Interviewer: The target is a helix-turn-helix transcriptional regulator from Pseudomonas: MKEITQRLREERKRLGLTQEELAIIGGVKVNAQSIYERGARVPNAIYLANIAKAGVDVLYVVTGKRTPCTATHKA

The starting antibody Fv, with heavy (HC) and light (LC) chains each numbered sequentially, is: VH: QVQLQESGAGLVKPSETLSLTCGVAGGSISRYDWSWIRQPPGKGLEWIGEIRRSGITYYNPSLKSRVTISVDTSKSQFSLKLSSVTAADTAVYYCAREMSTDDSPSGLDYWGQGTLVTVSS VL: DIQMTQSPSILSASVGDRVTITCRASQSIDGALAWYQQKPGKAPTLVIYDATKLQSGVPSRFSGTESGTEFTLTISSLQPDDFATYYCQQGFQLHDTFGQGTKLEIK

Designer: All structures and binding outcomes here are computed predictions, not laboratory measurements.

Interviewer: The first step is LC D30A, in CDR-L1. Asp30 lies against target Tyr36 and Arg41, with a hydrogen bond to the former and a backbone hydrogen bond to the latter. Is the substitution deleterious to binding?

Designer: No, it is predicted to be neutral, so the starting design remains the baseline. Ala30 still rests on Arg41, which suggests the lost hydrogen bonds bring little net benefit.

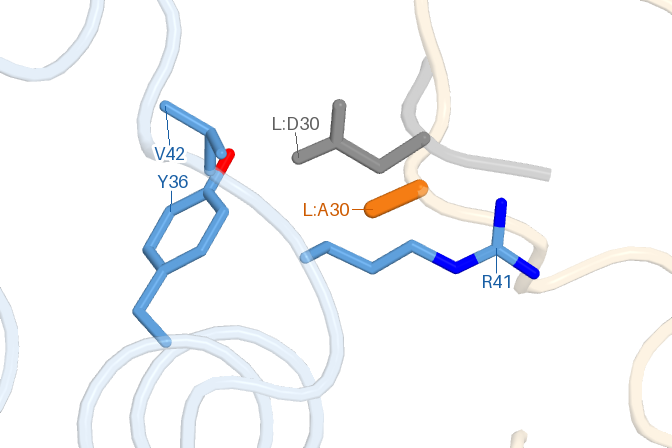
LC D30A near target Tyr36, Arg41 and Val42, with the old side chain gray, the new one orange and the target blue. Throughout, dashed lines are the polar contacts of just the one model drawn; only those that persist from model to model count as bonds in the text.

Interviewer: LC D30Y replaces the same aspartate, beside target Tyr36 and Arg41. Tell me whether it leaves binding better or worse than the baseline.

Designer: Worse, by prediction, and Asp30 stays. No reliable bound arrangement emerges, so I can only infer that the ring is too bulky here.

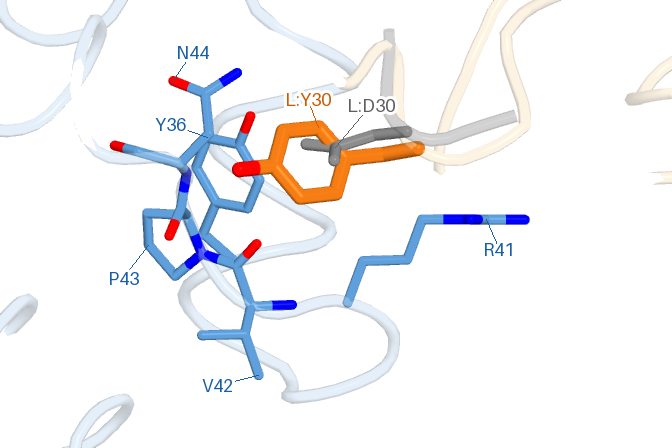
LC D30Y laid onto the baseline's pose, with target Tyr36 and Arg41 through Asn44.

Interviewer: In CDR-L1, Ser28 just grazes target Asn44. Would LC S28N count as affinity-maturing?

Designer: No, predicted affinity stays flat, and Ser28 remains. Asparagine brushes Asn44 just as lightly, probably too near the edge of the interface to matter.

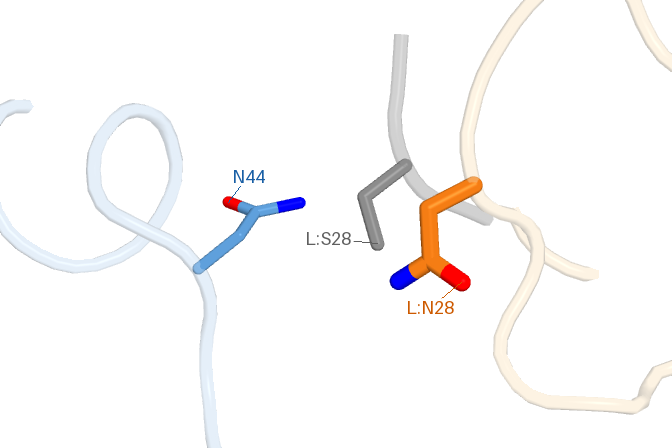
LC S28N beside target Asn44.

Interviewer: Phe92 in CDR-L3 sits against target Val28, Ala32 and Tyr36, and shares a backbone hydrogen bond with Lys29. Does LC F92V hurt binding?

Designer: Yes, it hurts predicted binding, so Phe92 stays. The variant's placement is uncertain, but valine is probably too short to cover the surface the ring spans.

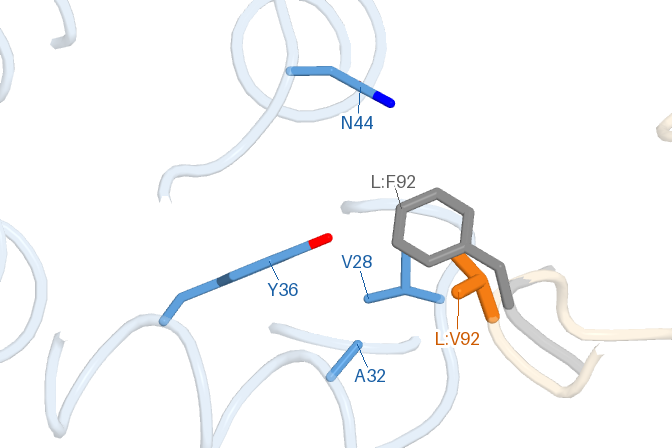
LC F92V with target Val28, Ala32, Tyr36 and Asn44.

Interviewer: Next along that loop, Gln93 skims target Gly27, Val28 and Lys29. Is LC Q93S deleterious?

Designer: No, it is predicted to be advantageous and joins the baseline. Ser93 only brushes Gly27 and Lys29. Elsewhere, HC Tyr58 gains packing against target Lys29, while LC Asp30 loses its packing against target Tyr36. A smaller side chain may let the interface settle differently, though the contacts offer no clear explanation.

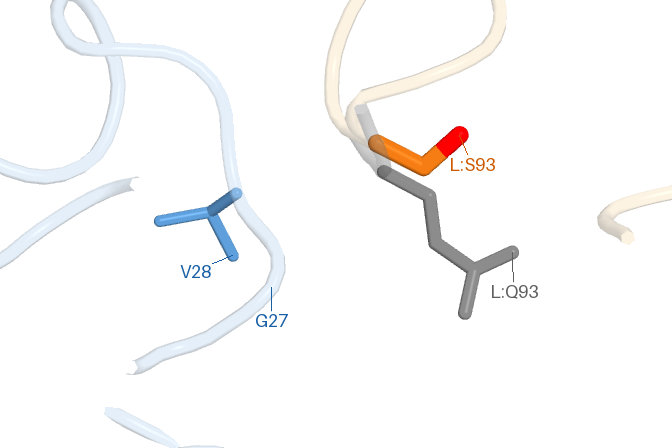
LC Q93S beside target Gly27 and Val28.

Interviewer: Leu94, also in CDR-L3, nestles against target Ile24, Gly27 and Val28. Does LC L94F leave binding better or worse?

Designer: Far worse in the prediction, so Leu94 stays. The complex has no dependable pose. Phenylalanine is also hydrophobic, so the likely problem is fitting a broad, rigid ring there.

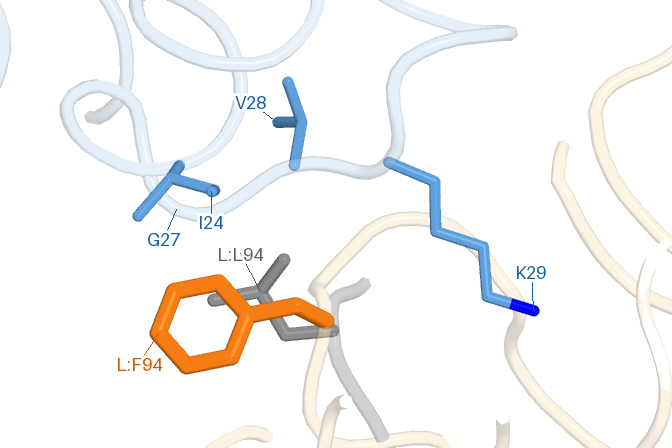
LC L94F with target Ile24, Gly27, Val28 and Lys29.

Interviewer: In CDR-H2, Arg52 forms a salt bridge with target Glu20. Would HC R52K mature affinity?

Designer: No, it erodes predicted affinity and is set aside. The binding geometry is unresolved, but positive charge alone seems insufficient. Lysine may lack the reach or the flat surface of arginine's guanidinium group.

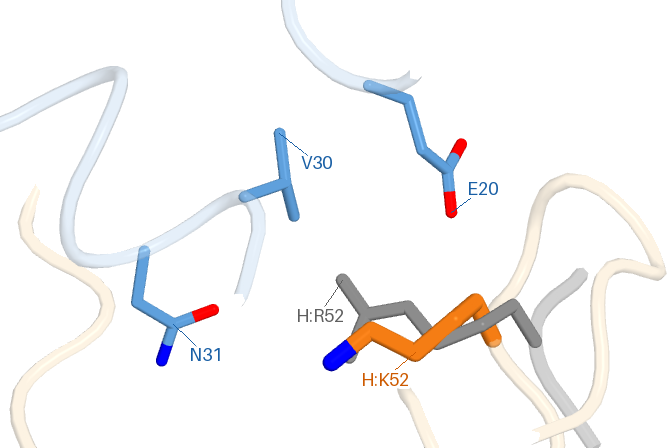
HC R52K with target Glu20, Val30 and Asn31.

Interviewer: Tyr58, in the same loop, hydrogen-bonds to target Glu20 and leans on Ile24 and Lys29. Does HC Y58K hurt binding?

Designer: Yes, predicted binding suffers badly, and the baseline keeps Tyr58. There is no trustworthy pose to inspect. Removing the ring while adding positive charge near HC Arg52 and target Lys29 may be costly in this setting.

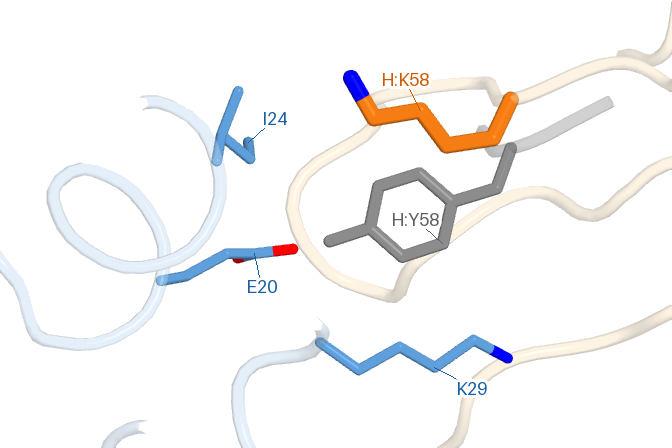
HC Y58K with target Glu20, Ile24 and Lys29.

Interviewer: LC Ala32, in CDR-L1, makes no consistent contact with the target. Is LC A32L deleterious?

Designer: No, it is predicted to be highly advantageous and enters the baseline. Leu32 reaches Asn31, Ala32 and Ile35 on a target helix, and HC Asp103 gains a backbone hydrogen bond to target Arg38. Leucine probably fills a gap that alanine leaves open, burying hydrophobic surface.

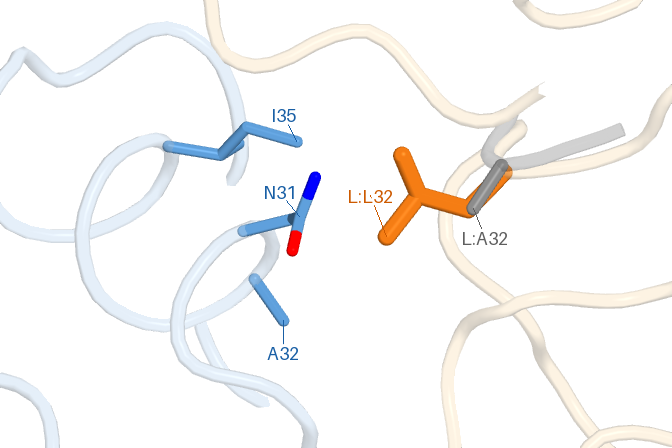
LC A32L with target Asn31, Ala32 and Ile35.

Interviewer: Gly91 in CDR-L3 makes only glancing contact with target Lys29. Tell me whether LC G91D binds better or worse than the baseline.

Designer: Worse, as modelled, so Gly91 stays. Asp91 does form a salt bridge with Lys29 and a hydrogen bond to target Asn31, so the contacts don't explain the loss. Perhaps stripping water from another carboxylate costs more than those bonds return.

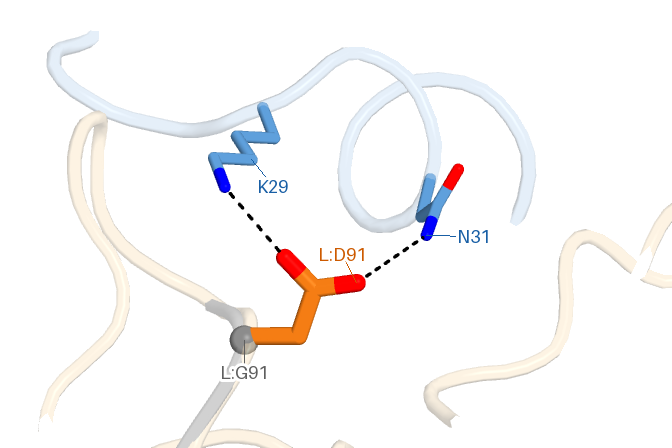
LC G91D beside target Lys29 and Asn31.

Interviewer: LC L32W replaces the leucine lying against target Asn31, Ala32 and Ile35. Would that be an affinity-maturing substitution?

Designer: No, it sharply erodes predicted affinity, and Leu32 stays. No convincing pose emerges. The three residues together suggest a space of limited size, which alanine underfills and tryptophan overfills.

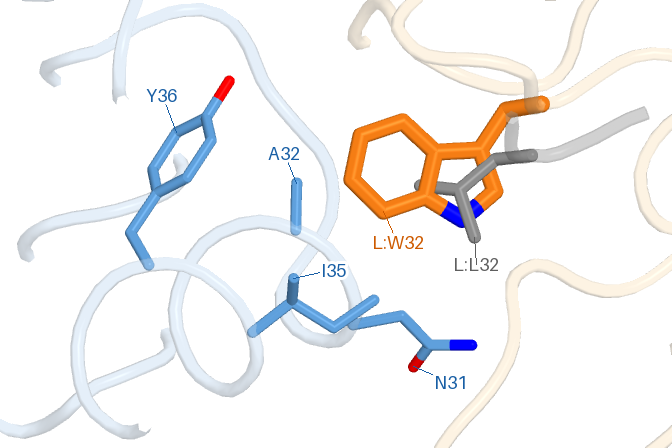
LC L32W with target Asn31, Ala32, Ile35 and Tyr36.

Interviewer: In the current baseline, Ser93 of CDR-L3 lightly touches target Gly27, Val28 and Lys29. Does LC S93T hurt binding?

Designer: No, predicted binding is essentially unchanged, and Ser93 is retained. Thr93 makes a backbone hydrogen bond to Lys29 without evident benefit. Either small hydroxyl side chain seems to suit the position.

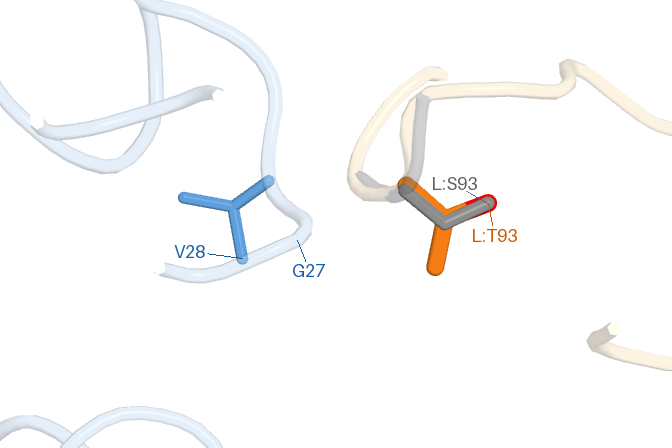
LC S93T beside target Gly27 and Val28.

Interviewer: LC L94T changes the CDR-L3 leucine that covers target Ile24, Gly27 and Val28. Is it deleterious?

Designer: Yes, strongly deleterious by prediction, so Leu94 remains. Thr94 keeps Gly27 and Val28 but loses Ile24, and new packing between HC Arg52 and target Glu20 does not compensate. Given the phenylalanine result, this site appears to need both leucine's hydrophobic reach and its shape.

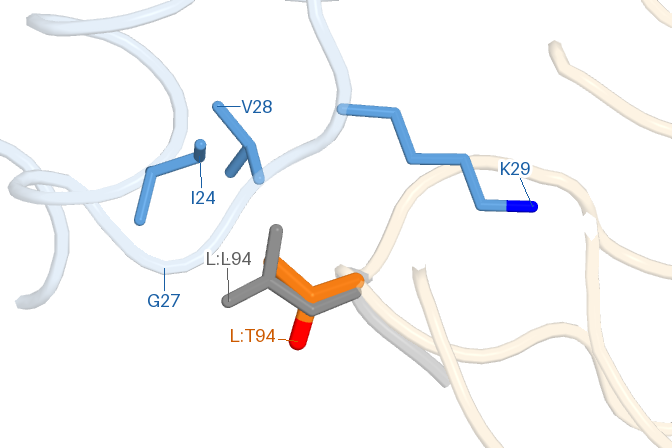
LC L94T with target Ile24, Gly27, Val28 and Lys29.

Interviewer: LC D30A comes up again, now alongside LC Leu32 and Ser93. Asp30 has its packing and hydrogen bonds with target Tyr36 and Arg41. Is binding better or worse?

Designer: Better, the prediction says, and Ala30 joins the baseline. It again keeps only the packing against Arg41. LC Phe92 regains contact with target Tyr36, while HC Arg52 loses a hydrogen bond to target Asn31. Since this substitution is neutral in the starting design, its value seems to depend on its neighbours, perhaps because Leu32 changes how the loop sits.

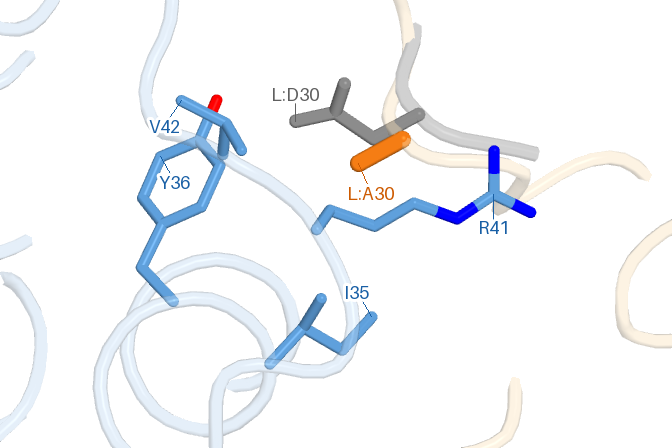
LC D30A with target Ile35, Tyr36, Arg41 and Val42.

Interviewer: This step pairs HC R52W with HC Y58Q in CDR-H2. Arg52 has its salt bridge to target Glu20, while Tyr58 hydrogen-bonds to Glu20 and rests against Ile24 and Lys29. Would the pair be considered affinity-maturing?

Designer: Yes, it matures predicted affinity, and both are carried forward. Trp52 lies across Glu20 and Ile24, while Gln58 only grazes Ile24. The indole may take over the tyrosine's job of covering this helix, but neither substitution can be credited alone.

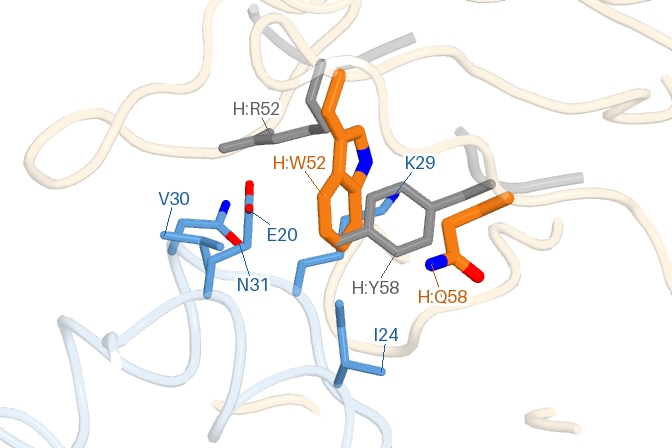
HC R52W and Y58Q with target Glu20, Ile24 and Lys29 through Asn31.

Interviewer: Next come HC Q58K and HC E98D together. Gln58 grazes target Ile24. Glu98 in CDR-H3, which pairs with target Lys29 in the starting design, now has no stable contact. Do they hurt binding?

Designer: No, computed binding is about the same, and neither is kept. Lys58 skims Ile24, and Asp98 forms a salt bridge with Lys29. Their effects could cancel, or position 58 may matter less beside Trp52, which would fit the contrast with Y58K.

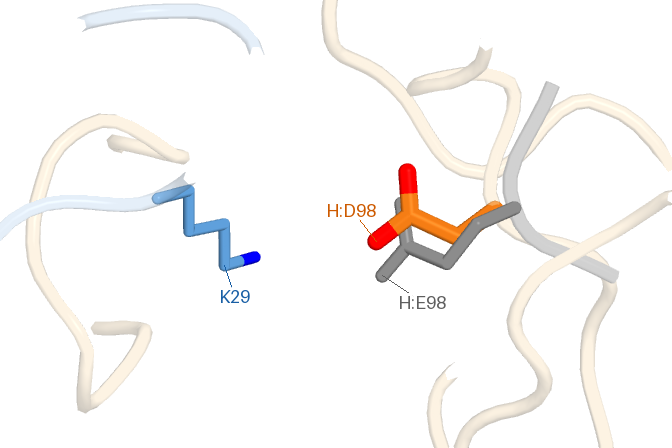
HC E98D beside target Lys29.

Interviewer: HC Q58M comes with HC S100D. Gln58 has that faint contact with target Ile24, and Ser100 in CDR-H3 has no steady partner on the target. Is the combination deleterious?

Designer: No, it is predicted to be neutral, and the baseline stands. Met58 settles against Ile24, while Asp100 finds no lasting contact. Extra packing may add little when HC Trp52 already covers Ile24, though the two substitutions cannot be separated.

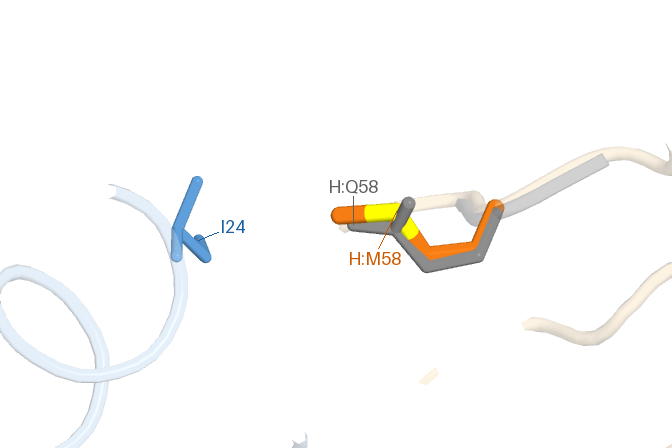
HC Q58M beside target Ile24.

Interviewer: Which design ranks best overall?

Designer: The one carrying LC D30A, A32L and Q93S with HC R52W and Y58Q. It is predicted to bind far better than the start, with a confidently modelled interface: VH: QVQLQESGAGLVKPSETLSLTCGVAGGSISRYDWSWIRQPPGKGLEWIGEIWRSGITQYNPSLKSRVTISVDTSKSQFSLKLSSVTAADTAVYYCAREMSTDDSPSGLDYWGQGTLVTVSS VL: DIQMTQSPSILSASVGDRVTITCRASQSIAGLLAWYQQKPGKAPTLVIYDATKLQSGVPSRFSGTESGTEFTLTISSLQPDDFATYYCQQGFSLHDTFGQGTKLEIK

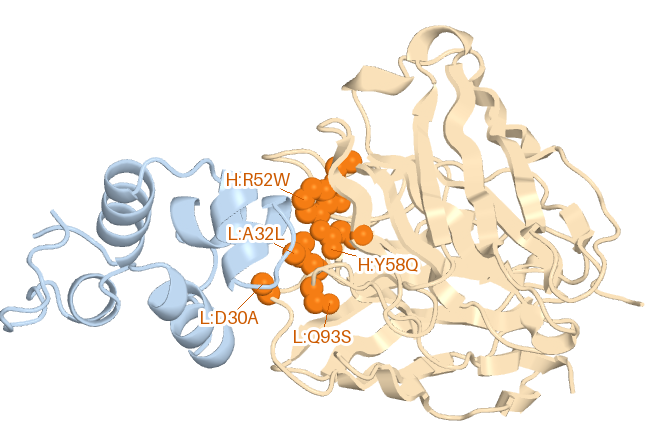
The whole final complex, with the target pale blue, the binder pale orange and side chains that differ from the start as orange spheres.

Interviewer: What does this target want from a binder?

Designer: The predictions favor closely fitted hydrophobic side chains. LC Leu32 meets target Asn31, Ala32 and Ile35; LC Phe92 covers target Val28, Ala32 and Tyr36; and LC Leu94 covers target Ile24, Gly27 and Val28. The last two also make backbone hydrogen bonds to the target's loop, at Lys29 and Gly27 respectively. HC Trp52, favored together with Gln58, joins HC Ile56 over target Glu20 and Ile24.

Polar contacts complete the modelled interface. HC Glu50 and LC Asp96 form salt bridges with target Lys29, LC framework Glu66 pairs with target Arg41, and HC Ser54 hydrogen-bonds to target Glu20, although no step tests these binder residues.

The predictions also favor small residues at LC positions 30, 91 and 93. They argue against aromatic bulk at LC 30, 32 and 94, shorter side chains at LC 92 and 94, and an added acid at LC 91. Lysine fares poorly at HC 52, and at HC 58 while Arg52 is present. Across these variants, filling the available space appears to count for more than adding a salt bridge or hydrogen bond.